# Fitting a minibinder to an LprI-like domain

This site on the lysozyme inhibitor LprI-like N-terminal domain-containing protein poses a mixed chemical problem. A short strand offers backbone hydrogen bonds, while hydrophobic side chains lie among the charged and polar groups of neighbouring helices. All structures and binding effects here were computed rather than measured, and may be mistaken.

Target sequence: MRRIILSLICGAMATLSYADNCDNARNTYDDIYCTNKIYASADADLNKNYQQLRKQLNETQQKILKKSQLAWIRHRDAECTDDVQSSVNVQCRLTTTQERNNWLQERIRECQTVGCKTTRLSE

Starting 65-residue binder: VVHGPGRTYWIFRKLEDSYAVYQGDSKGSSDPVLVAEAKTKKKLRKKLEELFSKSMAETLMSLLQ

Predicted starting complex, target first:
Amino acid sequence: MRRIILSLICGAMATLSYADNCDNARNTYDDIYCTNKIYASADADLNKNYQQLRKQLNETQQKILKKSQLAWIRHRDAECTDDVQSSVNVQCRLTTTQERNNWLQERIRECQTVGCKTTRLSE
Amino acid sequence: VVHGPGRTYWIFRKLEDSYAVYQGDSKGSSDPVLVAEAKTKKKLRKKLEELFSKSMAETLMSLLQ
């Protein structure tokens, strides 16, 4: 009893995820659309994960996390922005944002299992 | 940290007192593509917020001279 058709429909929705990469873009406008969609999703996840982690922290831990997040933002901007050329590298912002999202999710899981480790919040 | 080619956005003021954002390859292997243009910074920011996230639009606008 295999409703593969329903799985294929769900899989098709998943395969429409431009989150992996945009190397299959057929032209520049498709590349722009794909990149913007993937980055906007990663940026939204960043805000969601930060707030979800923050809700599990005491006041002292929240201050440490906020300082860490501000430092991460400064590092991301320094790495991905060229002030001389007035440019932003979107792939750089996507990659760094996805890495930070993974880190935030790991801290959330840690809080939910073994407890929030204050020293890990400044990473 | 990855500085991959392509998918770089430039923002600058054009000669006719308009503002534009282009997308191109950081290595310059292809011609840049116009992504957005407006006569005022306010209108450009609105267009960028519709195309990107607010955080990306803010970063791009901060690079304007």
């Amino acid at each position: 009893m295999r409703r593969i058709i329903l799985s294929l429909i769900c899989g098709a929705m998943a395969t429409l995820s431009y989150a992996d990469n945009c190397d299959n873009a057929r032209n520049t406008y498709d590349d722009i659309y794909c990149t913007n969609k993937i980055y906007a999703s990663a940026d939204a996840d960043l805000n969601k994960n930060y707030q979800q982690l923050r809700k599990q922290l005491n006041e002292t831990q929240q201050k440490i996390l906020k300082k860490s997040q501000l430092a991460w933002i400064r590092h991301r901007d320094a790495e991905c922005t060229d002030d001389v050329q007035s440019s932003v590298n979107v792939q750089c912002r996507l990659t760094t944002t996805q890495e930070r999202n993974n880190w935030l999710q790991e801290r959330i899981r840690e809080c939910q299992t073994v407890g929030c480790k204050t020293t890990r919040l400044s990473e | 940290v990855v500085h991959g080619p392509g998918r770089t956005y430039w923002i600058f003021r054009k000669l006719e007192d308009s503002y534009a954002v282009y997308q191109g390859d950081s290595k310059g292997s292809s011609d840049p593509v116009l992504v957005a243009e407006a006569k005022t910074k306010k209108k450009l920011r609105k267009k960028l917020e519709e195309l990107f996230s607010k955080s990306m639009a803010e970063t791009l606008m901060s690079l304007l001279q």

Each design was compared with the parent, the best design up to that point. Mutations are always in the binder.

## 1. Positions 23 and 33

Mutating glutamine 23 to phenylalanine and valine 33 to isoleucine was expected to hurt binding. Both original residues touched target Ile32, and Val33 also met target Thr28 and Tyr29. Larger side chains may have crowded this helix, but no reliable pose emerged.

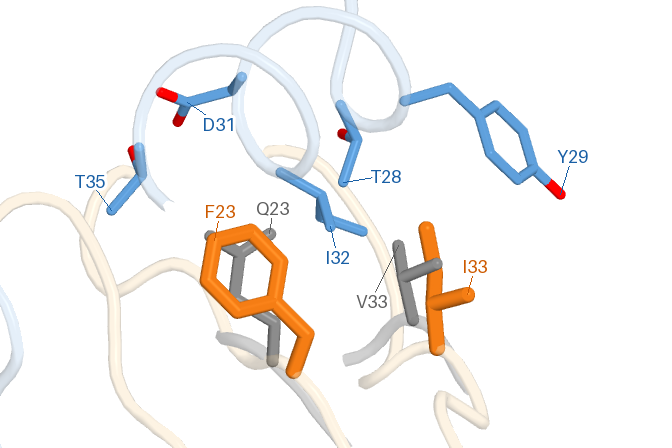
Glutamine 23 to phenylalanine and valine 33 to isoleucine near target Thr28, Tyr29 and Ile32, with old side chains gray, new ones orange and target residues blue. In every panel, a dashed line is a polar contact in that particular model; the text counts only contacts that most of the models share.

## 2. Positions 11 and 60

Isoleucine 11 to leucine with leucine 60 to methionine was predicted to destabilize the complex. Binder Ile11 had paired backbones with target Ser86, while Leu60 rested against target Val88. The variant's placement was uncertain, leaving the loss unexplained.

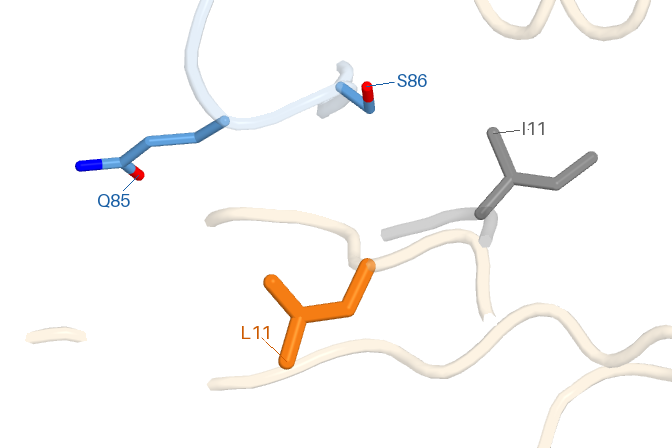
Isoleucine 11 to leucine, overlaid on the parent pose near target Gln85 and Ser86.

## 3. Positions 8 and 55

Changing threonine 8 to glutamine and serine 55 to glutamate was expected to hurt. Binder Thr8 had only grazed the target strand, but Ser55 hydrogen-bonded to target Asp43. Repulsion between carboxylates is plausible, although no dependable structure showed it.

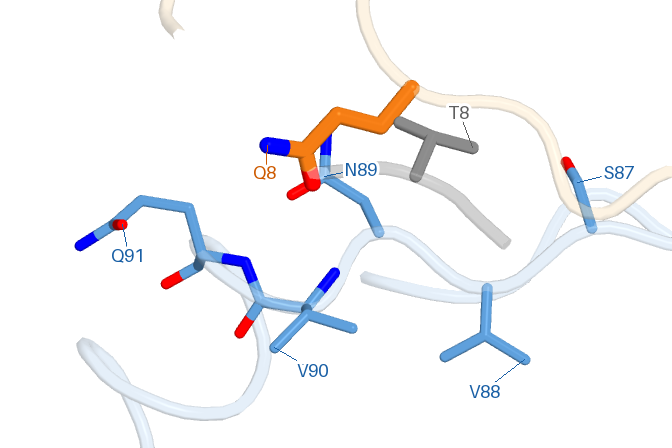
Threonine 8 to glutamine, overlaid on the parent pose along target Ser87 to Gln91.

## 4. Positions 11 and 56

Together, isoleucine 11 to valine and methionine 56 to valine were predicted to destabilize the complex. Binder Met56 had nestled among target Tyr39, Val88 and Arg93. The new contacts were unresolved, but short, branched valine probably could not reach as far.

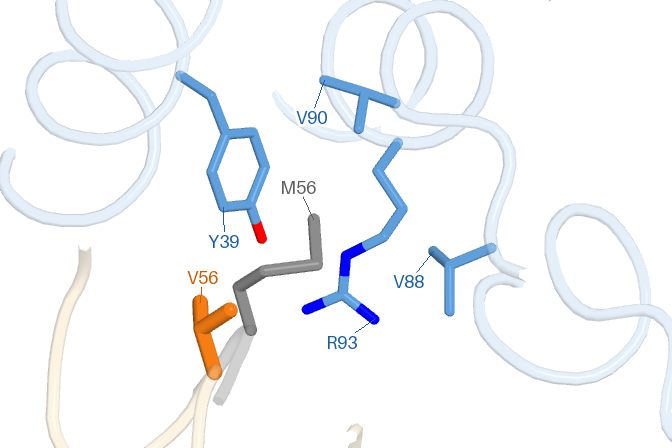
Methionine 56 to valine, overlaid on the parent pose near target Tyr39, Val88 and Arg93.

## 5. Positions 23 and 56

Glutamine 23 to proline plus methionine 56 to glutamine was expected to hurt. Without a trustworthy pose, two explanations remained open. Proline may have disrupted the binder strand facing target Ile32, or glutamine's polar amide may have suited target Tyr39 and Val88 poorly.

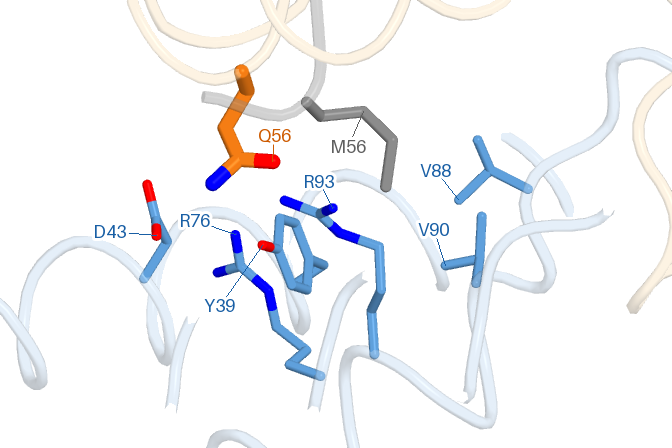
Methionine 56 to glutamine, overlaid on the parent pose near target Tyr39, Val88 and Arg93.

## 6. Positions 51 and 56

Combining leucine 51 to lysine with methionine 56 to glutamine was predicted to destabilize the complex severely, and gave no clear pose. Binder Leu51 had merely brushed target Asn36. Since design 5 shared the glutamine and lost less, lysine may have added a cost, perhaps within the binder's own fold.

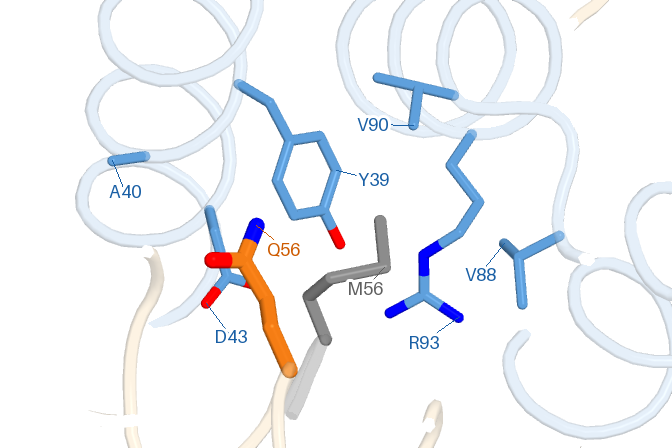
Methionine 56 to glutamine, overlaid on the parent pose near target Tyr39, Ala40 and Val88.

## 7. Positions 52 and 63

Phenylalanine 52 to tyrosine and leucine 63 to proline were jointly expected to hurt. Binder Phe52 had touched target Asn36, while Leu63 lay against target Thr81, Asp83, Ser86 and Ser87. Proline could have removed that packing and distorted the binder's helix, though the new geometry was uncertain.

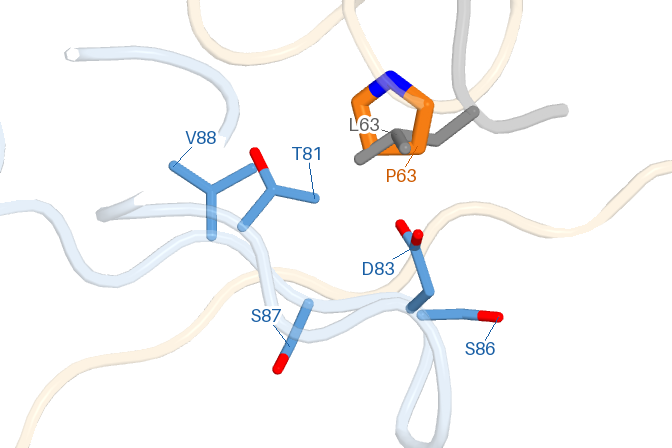
Leucine 63 to proline near target Thr81, Asp83 and Ser86.

## 8. Positions 8 and 9

For threonine 8 to lysine with tyrosine 9 to methionine, the prediction was strong destabilization. Binder Tyr9 had hydrogen-bonded to target Asn36, leaned on Val90 and paired backbones with Val88. No reliable pose remained, possibly because methionine lacks both the ring and the hydroxyl.

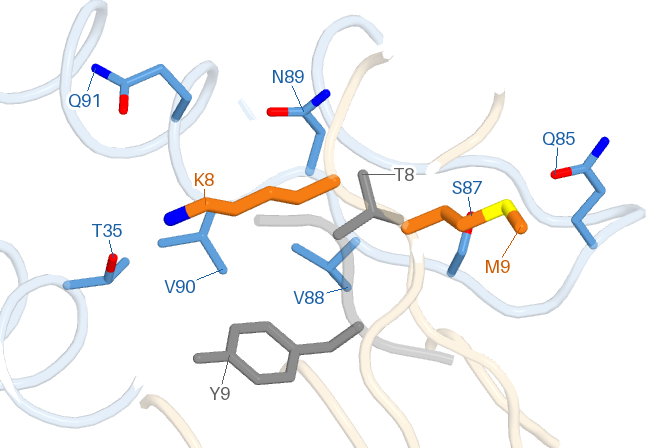
Threonine 8 to lysine and tyrosine 9 to methionine, overlaid on the parent pose along target Ser87 to Gln91.

## 9. Positions 7 and 59

Mutating arginine 7 to isoleucine and threonine 59 to tyrosine was expected to hurt. Binder Arg7 had formed salt bridges with target Asp23 and Asp31, and Thr59 had hydrogen-bonded to target Arg93. Isoleucine cannot pair charges, a possible cause, but the variant could not be placed confidently.

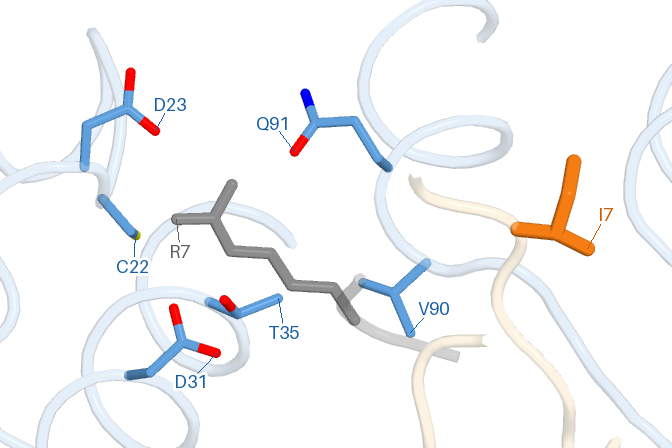
Arginine 7 to isoleucine, overlaid on the parent pose near target Asp23, Asp31 and Thr35.

## 10. Positions 26 and 33

Serine 26 to leucine with valine 33 to isoleucine was predicted to destabilize the complex. Binder Ser26 had scarcely reached target Asn89, and the new pose was unclear. Isoleucine 33 also appeared in design 1, suggesting limited room beside target Ile32, though neither design isolated it.

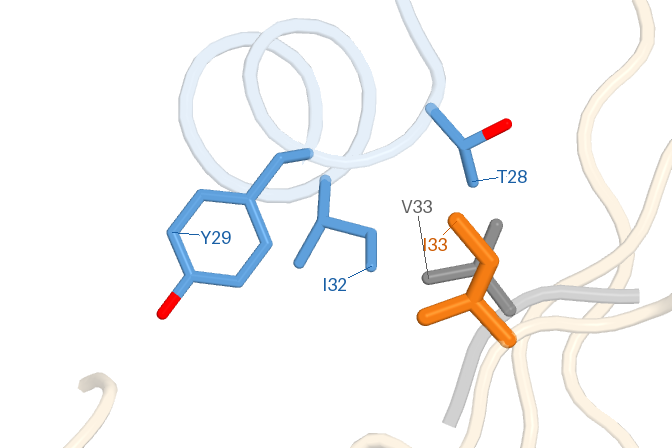
Valine 33 to isoleucine near target Thr28, Tyr29 and Ile32.

## 11. Positions 10 and 11

Tryptophan 10 to leucine with isoleucine 11 to leucine was predicted to stabilize the complex, and this design became the parent. Binder Trp10 had lain against target Gln85 and Ser87. In the shifted pose, Leu10 instead paired backbones with target Val88 and touched Val90, taking over from binder Tyr9. Position 11 traded its backbone bond with target Ser86 for packing against Ser87.

The binder strand had apparently slipped by one residue, setting an aliphatic side chain against a target valine. Binder Arg13 also gained a hydrogen bond to target Gln85, while Arg7 lost one to target Cys22. Leucine 11 had accompanied a loss in design 2, so it may not be useful alone.

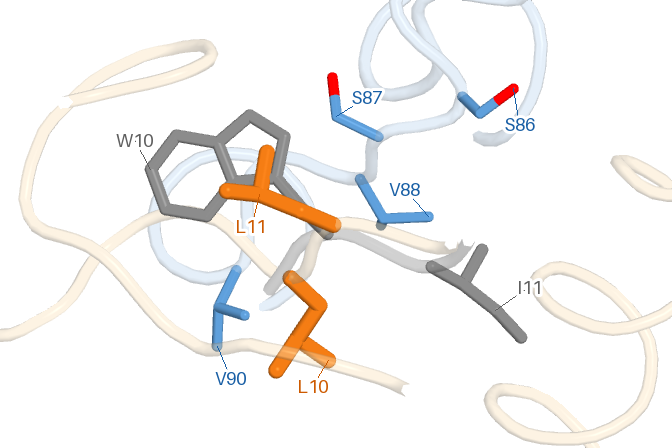
Tryptophan 10 to leucine and isoleucine 11 to leucine near target Ser87, Val88 and Val90, with the old binder overlaid on the new pose.

## 12. Positions 3 and 8

Histidine 3 to asparagine plus threonine 8 to proline was expected to hurt greatly. The pose moved, and both positions lost touch with target Gln91. Binder Pro8 kept a backbone bond to target Val90, but proline has no amide hydrogen and may have compromised strand pairing.

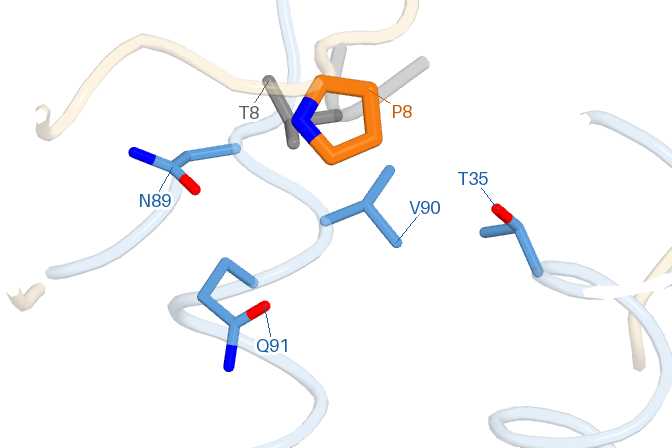
Threonine 8 to proline near target Asn89, Val90 and Gln91.

## 13. Positions 9 and 10

Changing tyrosine 9 to glutamate and leucine 10 to arginine was predicted to destabilize the complex sharply. Binder Tyr9 had hydrogen-bonded to target Asn89, and Leu10 had covered target Val90. Burying charge against that valine was probably costly, although no credible pose was available.

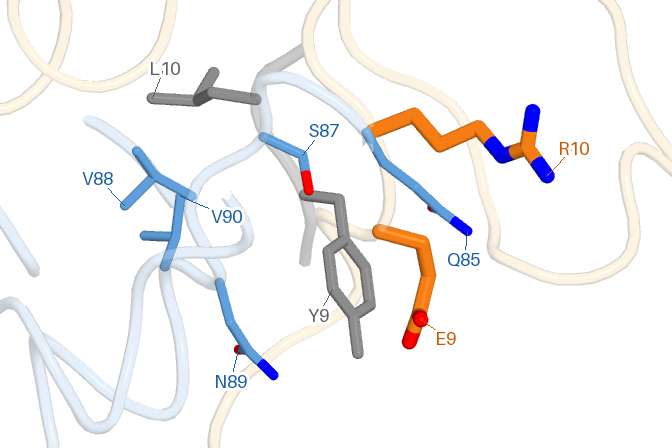
Tyrosine 9 to glutamate and leucine 10 to arginine, overlaid on the parent pose near target Val88, Asn89 and Val90.

## 14. Positions 12 and 27

Phenylalanine 12 to alanine and lysine 27 to proline were together expected to help, and both were carried forward. Binder Ala12 retained the backbone bond to target Ser86, which evidently needed no ring. Pro27 settled against target Gln85, whereas lysine had made no lasting contact. Binder Arg13 and Leu63 gained hydrogen bonds to target Ser86, perhaps outweighing contacts lost at target Ile32, Asp43 and Gln91.

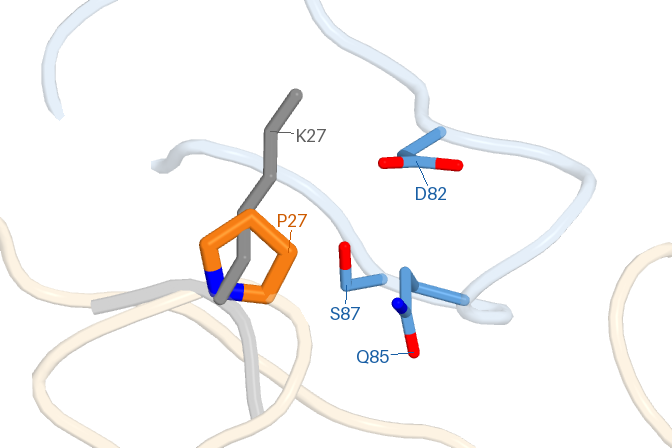
Lysine 27 to proline near target Asp82, Gln85 and Ser87.

## 15. Positions 2 and 35

Valine 2 to methionine with valine 35 to alanine left predicted stability about the same, so the parent stayed. The pose shifted, with binder Met2 skimming target Glu79 and position 35 losing faint contact with target Ile32. Both positions seemed peripheral.

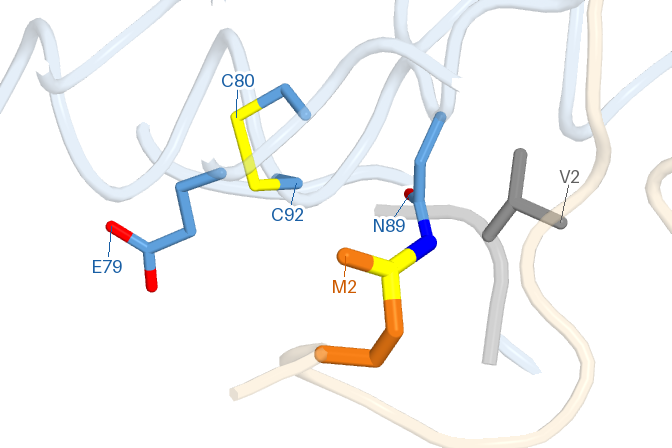
Valine 2 to methionine near target Glu79, with the old binder overlaid on the new pose.

## 16. Positions 9 and 23

Tyrosine 9 to asparagine plus glutamine 23 to valine was expected to make little difference and was not kept. Position 9 lost its hydrogen bond to target Asn89, while Val23 still met target Ile32. A restored bond between binder Ser53 and target Asp43 may have compensated.

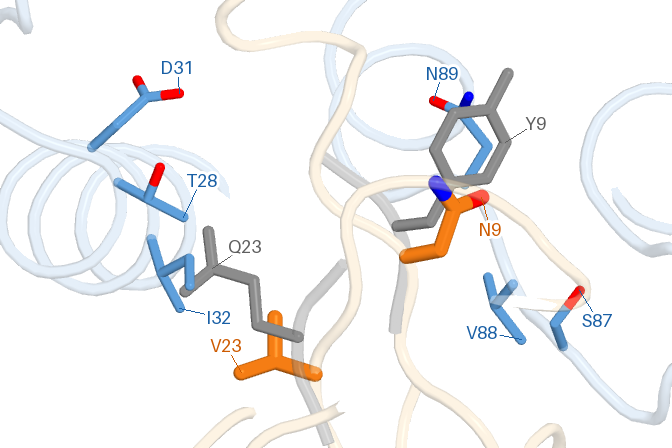
Tyrosine 9 to asparagine and glutamine 23 to valine near target Asn89 and Ile32.

## 17. Positions 9 and 56

Mutating tyrosine 9 to histidine and methionine 56 to glutamine was predicted to destabilize the complex. Binder His9 touched target Asn89 without the former hydrogen bond. Gln56 stayed against target Tyr39 and bonded to Asn36 and Arg93, but lost methionine's contacts with Val88 and Val90. Polar bonds apparently did not repay lost hydrophobic packing, consistent with designs 5 and 6.

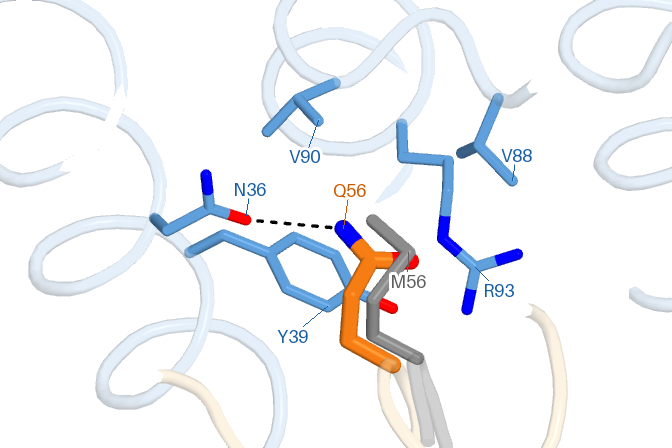
Methionine 56 to glutamine near target Asn36, Tyr39, Val88 and Arg93.

## 18. Positions 9 and 51

Tyrosine 9 to serine with leucine 51 to valine was expected to help, and both were kept. Binder Ser9 gave up target Asn89 and only grazed Val88, while Val51 came lightly against target Asn36 and Ala40. The benefit may have been indirect: binder Pro5, Thr8 and Leu10 gained packing with target Asp31, Gln91 and Val88, respectively, although binder Leu11 left target Ser87.

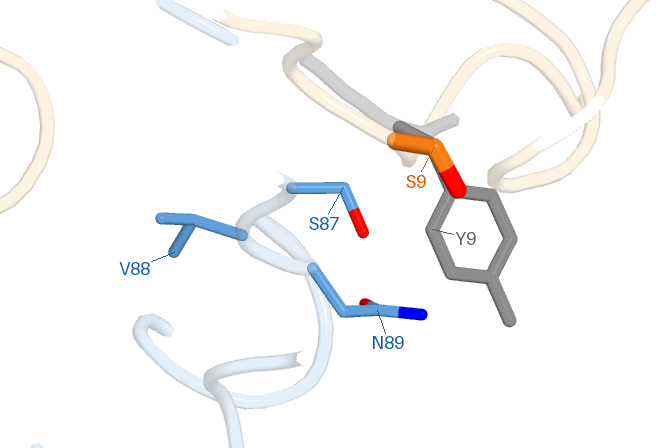
Tyrosine 9 to serine near target Ser87, Val88 and Asn89.

## What the target wants from a binder

Design 18, which inherited the mutations of designs 11 and 14, was the best overall. It had a confidently modelled interface and was predicted to bind far better than the start.

Final sequence: VVHGPGRTSLLARKLEDSYAVYQGDSPGSSDPVLVAEAKTKKKLRKKLEEVFSKSMAETLMSLLQ

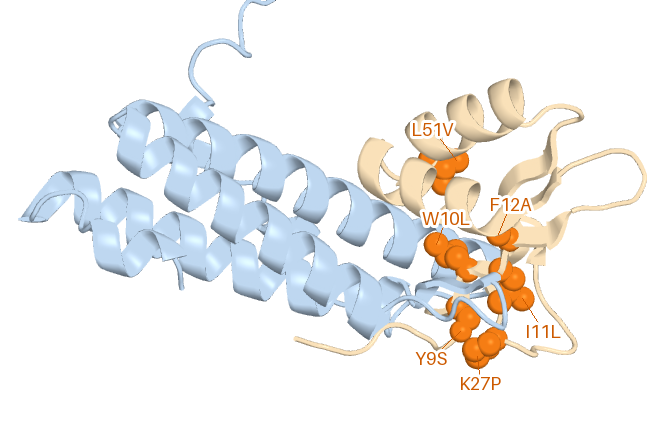
The final complex, with the target pale blue, the binder pale orange and side chains that differ from the start as orange spheres.

The predictions favored a binder strand whose positions 8, 10 and 12 paired backbones with target Val90, Val88 and Ser86. Leucine at 10 suited the two valines, and small residues sufficed at 9 and 12. Binder Arg13 and Pro27 engaged target Gln85 just beyond the strand.

They also favored a long, nonpolar methionine at 56 against target Tyr39 and Val88, supported by hydrophobic binder residues Phe52, Leu60 and Leu63. Small hydroxyl side chains at 53, 55 and 59 served target Asp43, Arg76 and Arg93, while binder Arg7, Gln23 and Val33 covered target Ile32.

Designs fared worse with proline at 8, 23 or 63, charges at 9 and 10, lysine at 51, glutamate at 55, isoleucine at 33, or valine or glutamine at 56. Because mutations always came in pairs, each of these preferences remains an inference.